The binder covers a surface of mixed chemistry on its target, the Immunity protein 63 domain-containing protein from the Rhizobium/Agrobacterium group. Helices rich in charged and aromatic side chains form much of this surface, and neighbouring strands and loops complete it. All structures and outcomes described here are computed predictions, untested by experiment.

Target sequence: MDAIDTLHDYILALWAGAADTPFPPIPRSARGDGTVYVEWRRGSYWLICEERGEEYWRREATDMDDAAFQLMSIVAGEVVRDRELAVREKADRRSTGSDDYSRWNWMYQEIELMSAIKESYGARTRANYAQVLTRSPLSKDEIDAARYPIPSTLI

Starting binder, a three-helix protein of 63 residues: KKPDSRFYFNLLWNMYIALLDGEINKSVVLPFVKRVKKKFKDDDENPEVIDEALFLLDWLDTN

Computed backbone of the complex, before any changes:
Amino acid sequence: MDAIDTLHDYILALWAGAADTPFPPIPRSARGDGTVYVEWRRGSYWLICEERGEEYWRREATDMDDAAFQLMSIVAGEVVRDRELAVREKADRRSTGSDDYSRWNWMYQEIELMSAIKESYGARTRANYAQVLTRSPLSKDEIDAARYPIPSTLI
Amino acid sequence: KKPDSRFYFNLLWNMYIALLDGEINKSVVLPFVKRVKKKFKDDDENPEVIDEALFLLDWLDTN
């Protein structure tokens, strides 16, 4: 069993305990569309993003747990953001001029999902989004559209 | 294409999460983010893609 299969098994064991959706196979080569793929190189997992033949970034994971966190963060984030955008599309069809979109709705859901996987993952996700929201605070419209409690330190 | 908007929104967020670690080649990420901004500039149905692209451009300028 190679290093990427080992990483995938590690993820599956953690993910299955917390999420209802299956975790996808780990891409091993560039798809050319910006999908992150993984290489095992010189004893490290590398996460690589490439689109149209252009490498946008590559990142060396510090260990297998860090690689797992980053891959699960990608997938969890996509799931919760797709949910929030789907809600927004329906509101736009019925809108009276207000939008029920809030970044907090999917950030909260991702923090909860990552916490259910592993408490340290939830804490890391929360810290990352606190940093984002310090830099780019929730707008008044986003606060009004929030469906989950917003910690007072983020307002 | 409208189906691409969710893909680029998620891609911009995945890039930003990677940028939090500070190991990114800004010289190749910056042109990509500018291209996404231009692609969706007049897309009234998907303002969140533009909003995220603008946030990322500002982040790259200051980090």

Initially, the binder's first helix spans the target's helices and strands. Its second helix rests against target Y56, and its third reaches target L85 and Y101. Each round makes substitutions in the best design so far.

## Round 1: F9→W

The F9→W variant is predicted to bind less tightly than the starting design. In the first helix, binder F9 rests against target R81, L85 and Y101. Tryptophan keeps these partners and adds target W106, so the contacts do not explain the decline. F9 stays.

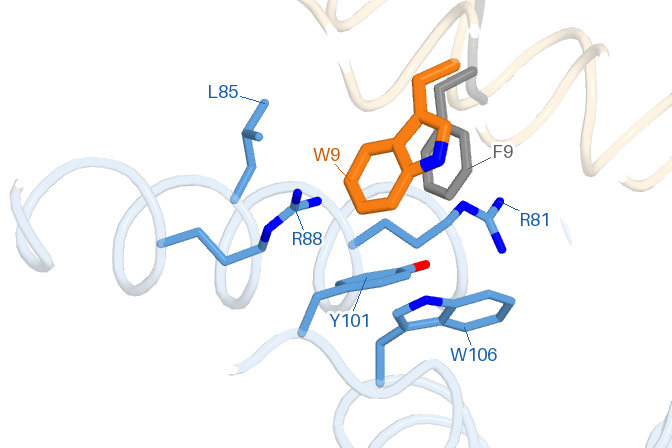
F9→W beside target R81, L85, Y101 and W106, with the old side chain gray, the new one orange and target residues blue. Only one of the repeated predictions is pictured each time, with dashes for its possible hydrogen bonds; the description keeps to bonds found in a majority of the models.

## Round 2: N10→Q, A18→R, R35→V

The predicted verdict on N10→Q, A18→R and R35→V is greatly reduced binding. Binder N10 hydrogen-bonds to target R81 and D82, binder A18 touches target W57, and the second helix's R35 forms a salt bridge with target E51. The variant cannot be placed reliably and is discarded. Glutamine may overreach, and valine cannot form the bridge, but their effects are not separated.

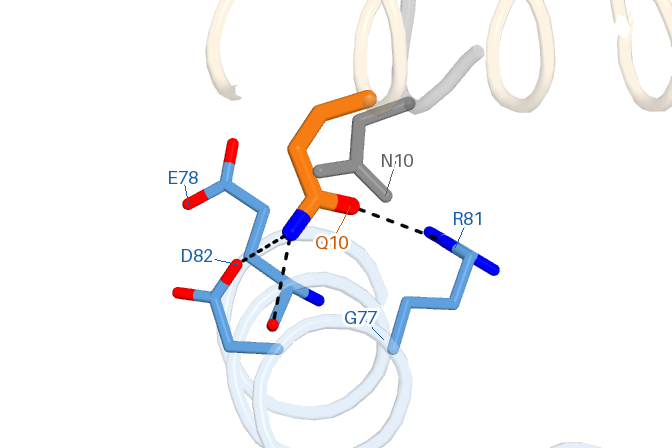
N10→Q beside target E78, R81 and D82.

## Round 3: N10→W, P47→W

With N10→W and P47→W, modelled binding drops sharply. No dependable pose emerges, and neither is kept. Binder P47, in the third helix, only grazes target R88, so the likelier cause is a bulky ring replacing the hydrogen-bonding amide of binder N10.

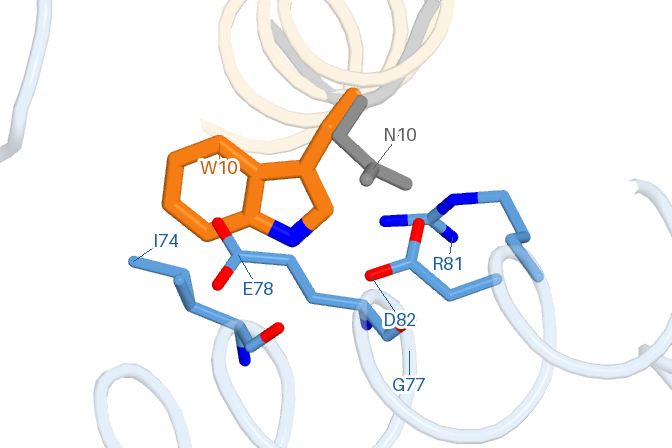
N10→W, laid onto the earlier design's pose, near target E78, R81 and D82.

## Round 4: F9→L, A18→N, L20→F

If we introduce F9→L, A18→N and L20→F, we expect looser binding. Along the binder's first helix, N18 gains a hydrogen bond to target R59, and F20 settles against target Q131 and V132. Binder L9, however, keeps target L85 while losing R81 and Y101. Losing the ring at position 9 may outweigh the gains, and the set is dropped.

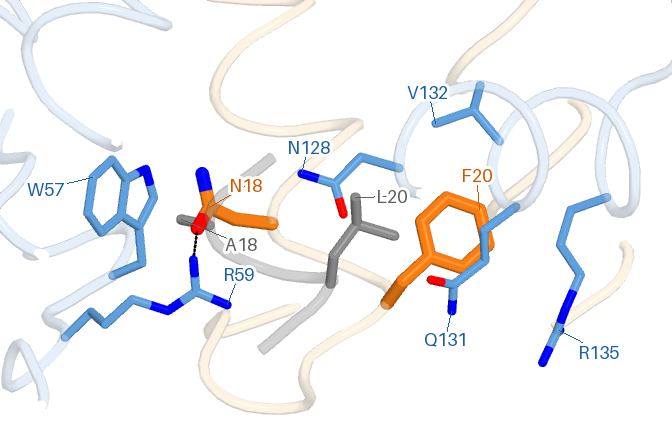
L20→F and A18→N among target W57, R59, Q131 and V132.

## Round 5: F7→L, N10→Y, L11→T

The complex carrying F7→L, N10→Y and L11→T is predicted to be far weaker than the best design so far. Binder F7 and L11 originally lie against target loop residues D33 and G34. Without a trustworthy pose the cause is uncertain, though a ring again replaces binder N10. None is retained.

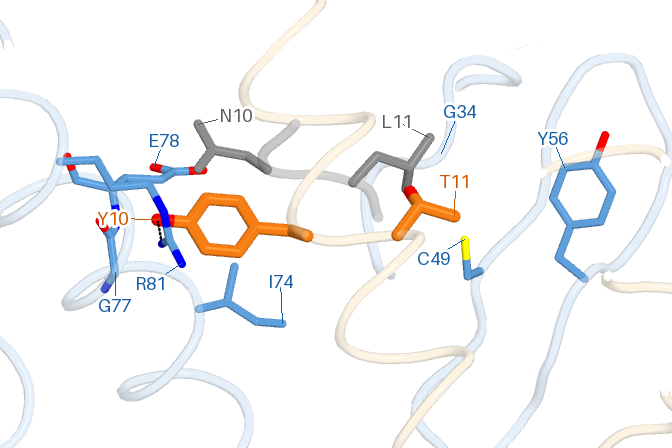
N10→Y and L11→T near target G34, Y56, E78 and R81.

## Round 6: W13→Y

For W13→Y, the computed verdict is reduced binding. In the first helix, binder W13 nestles among target R81, R103, W106, M107, Y129 and V132. Tyrosine loses target R103, M107 and V132, suggesting that its smaller ring underfills this pocket. W13 stays.

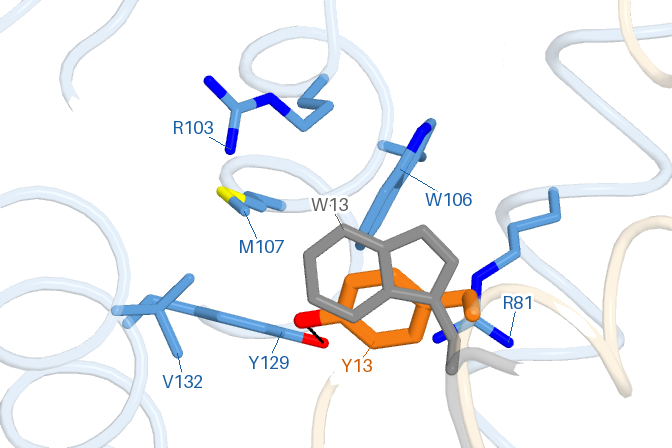
W13→Y among target R81, R103, W106, M107, Y129 and V132.

## Round 7: N10→P, E48→Q

When N10→P and E48→Q are tried, predicted binding falls steeply. Proline lacks asparagine's side-chain amide and may distort the first helix, while glutamine removes the charge that pairs the third helix's E48 with target R88. Either could matter, but there is no reliable structure to consult. Both are discarded.

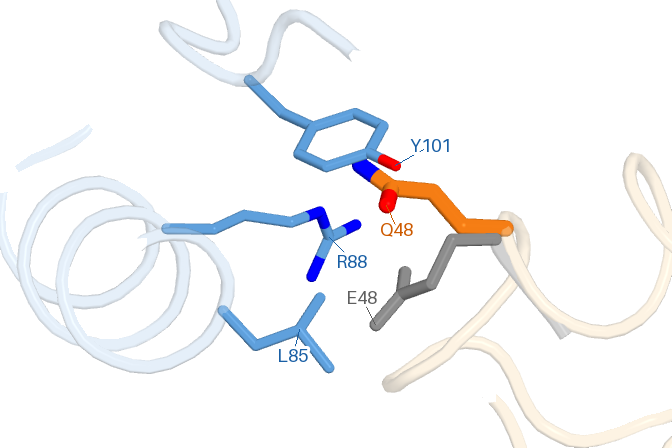
E48→Q, laid onto the earlier design's pose, beside target L85, R88 and Y101.

## Round 8: N10→W, A18→D

Introducing N10→W and A18→D gives much looser predicted binding. The pose is uncertain, and the pair is dropped. Tryptophan may crowd the target helix around E78, while aspartate brings charge where alanine's methyl group meets target W57.

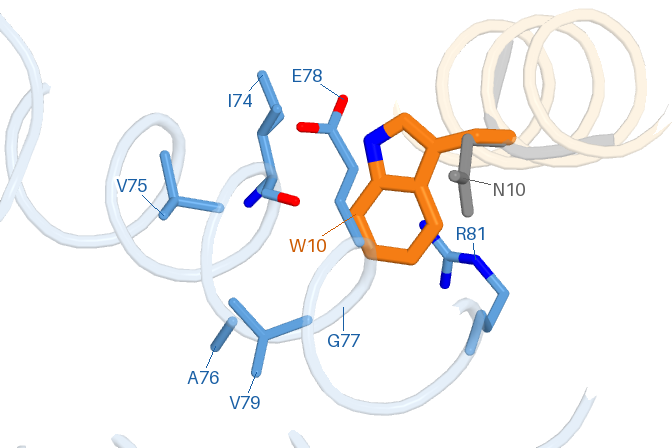
N10→W, overlaid on the earlier design's pose, near target I74, G77, E78 and R81.

## Round 9: N10→W, E45→N

The variant with N10→W and E45→N is modelled to bind far less tightly. It finds no convincing placement and is set aside. Binder E45 lies in a loop without a stable target partner, which again casts suspicion on position 10.

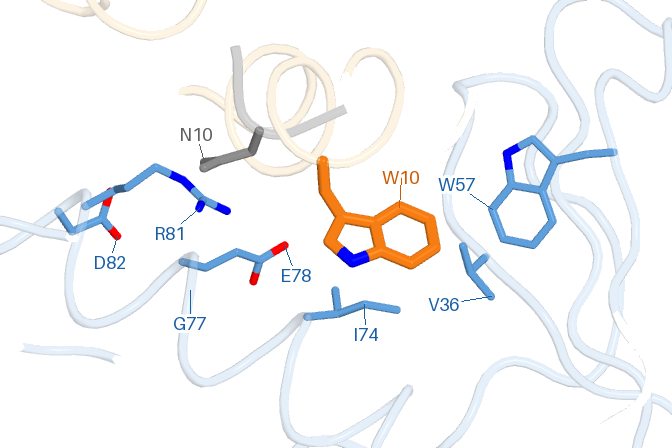
N10→W with target W57, I74, E78, R81 and D82.

## Round 10: W13→M, M15→K, E48→M

The verdict on W13→M, M15→K and E48→M is a large predicted loss of binding. The binder gives up its pocket-filling ring, a nonpolar neighbour for target Y56 and the charge that pairs with target R88. With the pose unresolved, these losses cannot be ranked. The starting design stands.

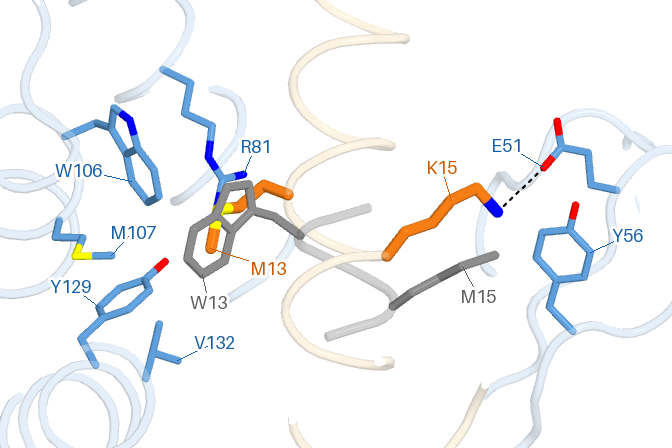
W13→M and M15→K near target Y56, W106, M107 and Y129.

## Round 11: N10→S, V28→T, E48→D

With N10→S, V28→T and E48→D, computed binding drops. Binder T28, in the second helix, still meets target Y56, and binder D48 forms salt bridges with target R88 and now R93. Binder S10 keeps the hydrogen bond to target R81 but loses that to D82, a plausible though unisolated cause. The set is not kept.

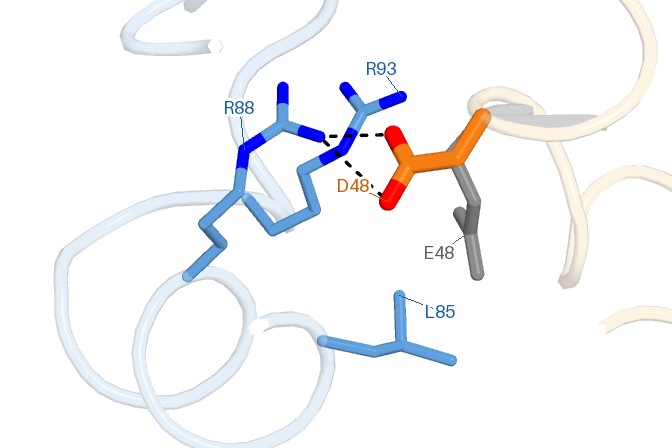
E48→D beside target L85, R88 and R93, with the old binder laid onto the new pose.

## Round 12: F7→H

If we introduce F7→H, we see tighter predicted binding. Histidine preserves the first helix's contact with target D33 and adds a hydrogen bond to its backbone, so a polar ring appears to suit this loop. Elsewhere, binder K2 gains a salt bridge with target E78, and binder Y8 a hydrogen bond to target E51. The hydrogen bond from binder N14 to target R81 disappears, as in rounds 4, 6 and 11, so its loss need not bring a decline. H7 is carried forward.

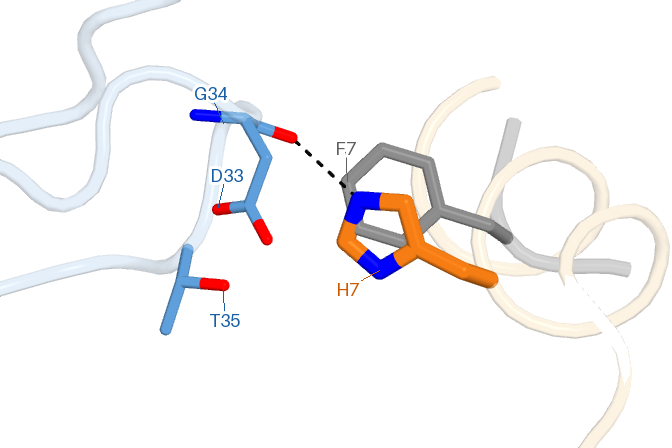
F7→H beside target D33, G34 and T35.

## Round 13: L11→M, M15→F, R35→P

The complex carrying L11→M, M15→F and R35→P is predicted to be much weaker than the H7 design. Larger side chains may crowd target G34 and Y56, while proline forfeits the salt bridge to target E51 and could disrupt the second helix. No credible pose distinguishes these explanations, and all are dropped.

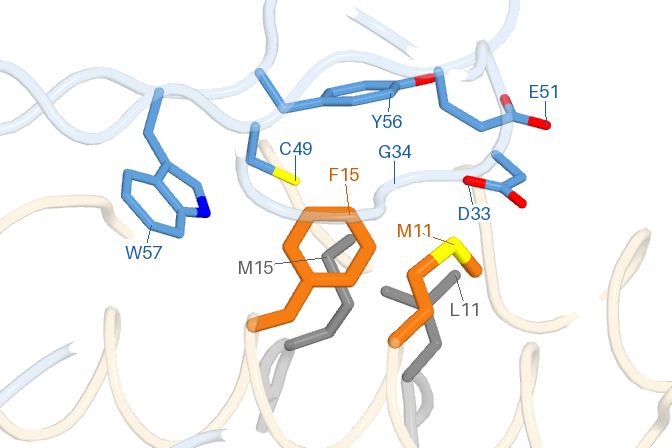
L11→M and M15→F near target G34, E51 and Y56.

## Round 14: K2→R

The modelled verdict on K2→R is essentially unchanged binding. Binder K2, in a loop, forms salt bridges with target E78 and D82, whereas arginine holds no lasting contact. Those bridges therefore seem to contribute little. K2 remains.

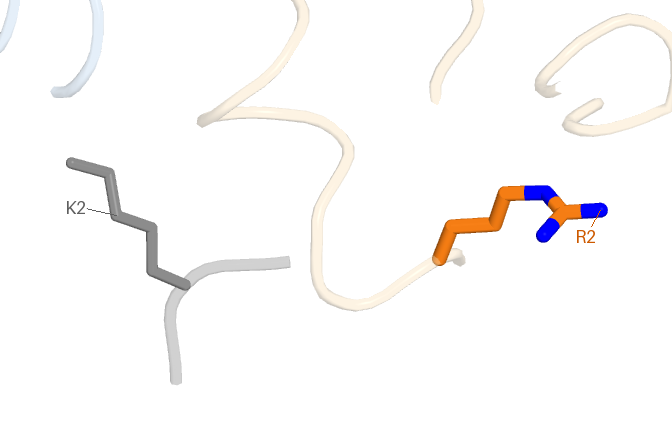
K2→R, with the old binder laid onto the new pose and no target residue close enough to draw.

## Round 15: A18→L, L20→S

When A18→L and L20→S are tried, predicted binding declines. Binder L18 touches target R59 as well as W57, while binder S20 keeps a backbone hydrogen bond to target R135 but loses the packing against it. Binder F9, L11 and W13 also shed contacts, hinting that the first helix sits differently. Neither substitution is kept.

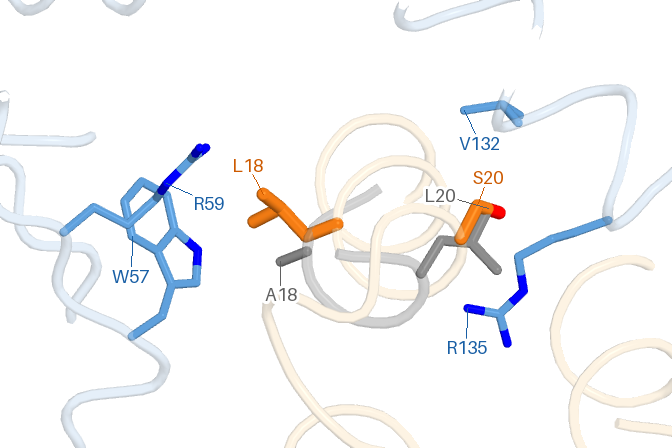
L20→S and A18→L among target W57, R59, V132 and R135.

## Round 16: Y8→F, L11→I, W13→Q

Introducing Y8→F, L11→I and W13→Q is expected to loosen binding greatly. Phenylalanine lacks the hydroxyl that bonds to target E51, isoleucine alters the shape beside target G34, and glutamine offers the tryptophan pocket a smaller, polar group. Round 6 makes the last a likely contributor, though no firm pose supports this. The H7 design stands.

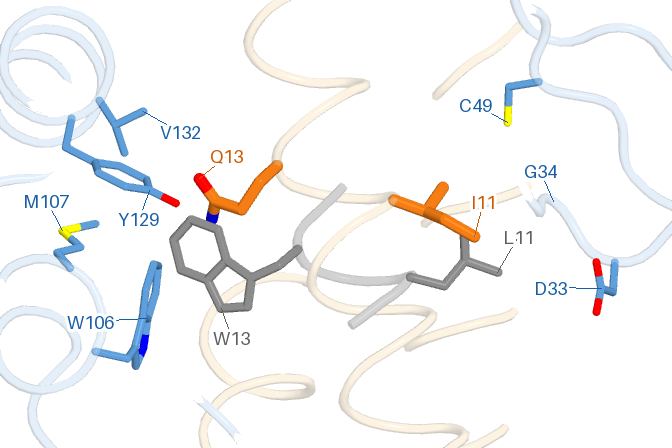
W13→Q and L11→I near target G34, W106, M107 and V132.

## Round 17: E23→D, F55→R

The variant with E23→D and F55→R is predicted to bind more tightly than the best design so far. In the third helix, binder F55 only brushes target R103 and S136. Arginine forms a salt bridge with target E142 and lies against target R103 despite their like charges. Binder loop position 23 remains peripheral, so the bridge is a plausible explanation, although neither substitution is tested alone. Both are carried forward.

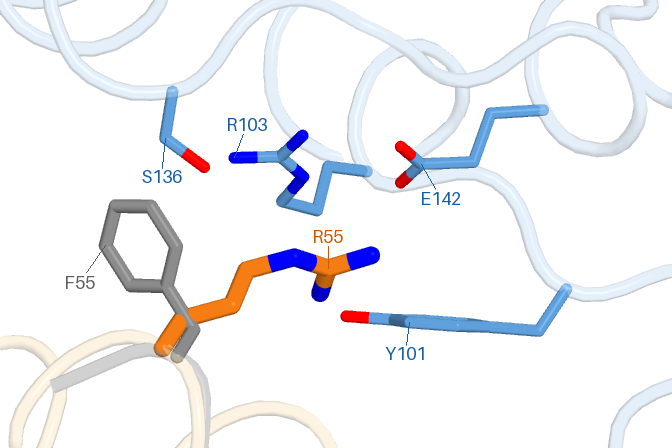
F55→R near target R103, S136 and E142, with the old binder laid onto the new pose.

## Round 18: I17→Q, A53→L

For I17→Q and A53→L, the computed verdict is reduced binding. In the first helix, binder I17 leans on target Y129, a contact that glutamine loses. Nonpolar packing may matter here, but binder position 53, with no stable target contact before or after, could act indirectly through the third helix. Both are dropped.

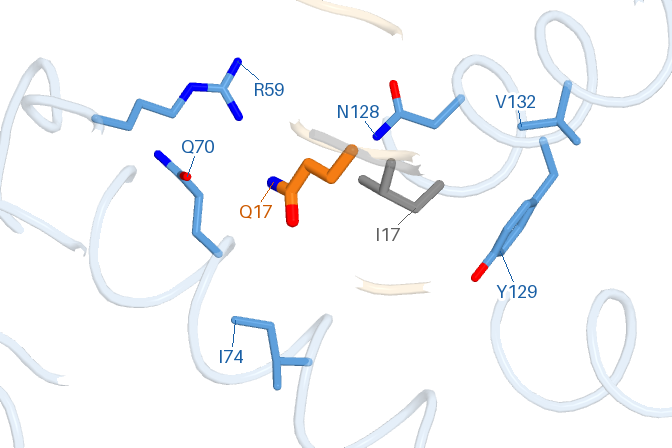
I17→Q near target R59, Y129 and V132.

## Round 19: R6→Q, M15→I, W59→F

With R6→Q, M15→I and W59→F, modelled binding rises. In the first helix, binder Q6 gives up a salt bridge with target E89, while binder I15 still meets target Y56. In the third, binder F59 preserves the contact with target R135. These local contacts do not explain the gain. It may come from the binder's loop, where D23 gains a backbone hydrogen bond to target R59, and N25 bonds to the backbone of target E55 and touches Y56. All are kept.

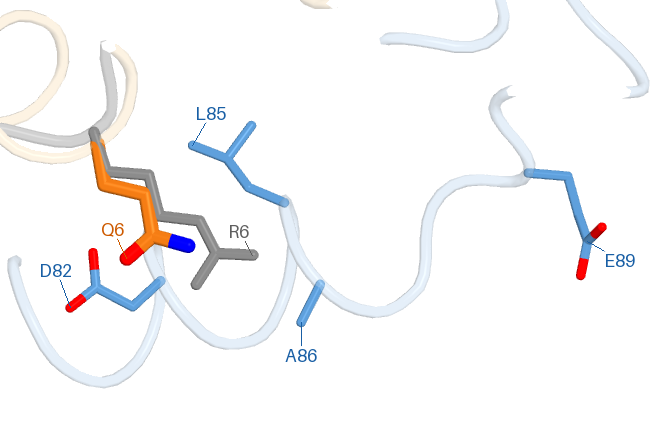
R6→Q beside target D82, L85, A86 and E89.

## What the target asks of a binder

The best design overall combines F7→H, E23→D, F55→R, R6→Q, M15→I and W59→F, and is predicted to bind far better than the start.

Its sequence is: KKPDSQHYFNLLWNIYIALLDGDINKSVVLPFVKRVKKKFKDDDENPEVIDEALRLLDFLDTN

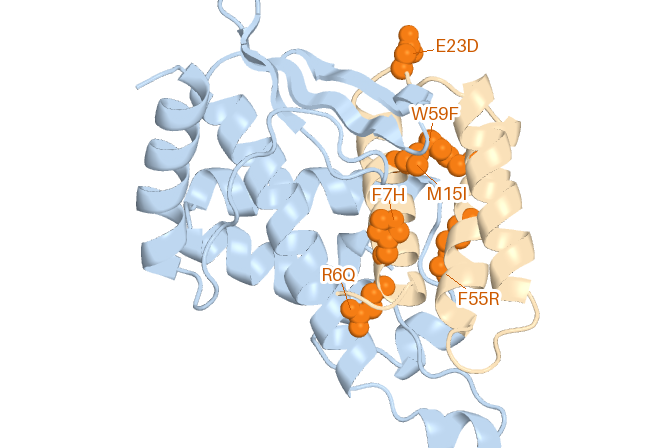
The final complex, with the target pale blue, the binder pale orange and side chains that differ from the start as orange spheres.

The predictions favor an interface built on the binder's first helix: phenylalanine at 9 against target R81, L85 and Y101, tryptophan at 13 in the pocket around target W106, and histidine at 7 bonding to the target backbone. Single substitutions support each choice. Combined substitutions point less directly to asparagine at 10, linking target R81 and D82, and to nonpolar residues at 17 and 20 with a small one at 18.

Around this core, the favored design covers target Y56 with binder I15, V28 and F32, and pairs binder R35, E48 and R55 with target E51, R88 and E142, respectively. The predictions disfavor enlarging the ring at 9 or shrinking that at 13 and, on the evidence of combined substitutions, placing aromatic rings or proline at 10.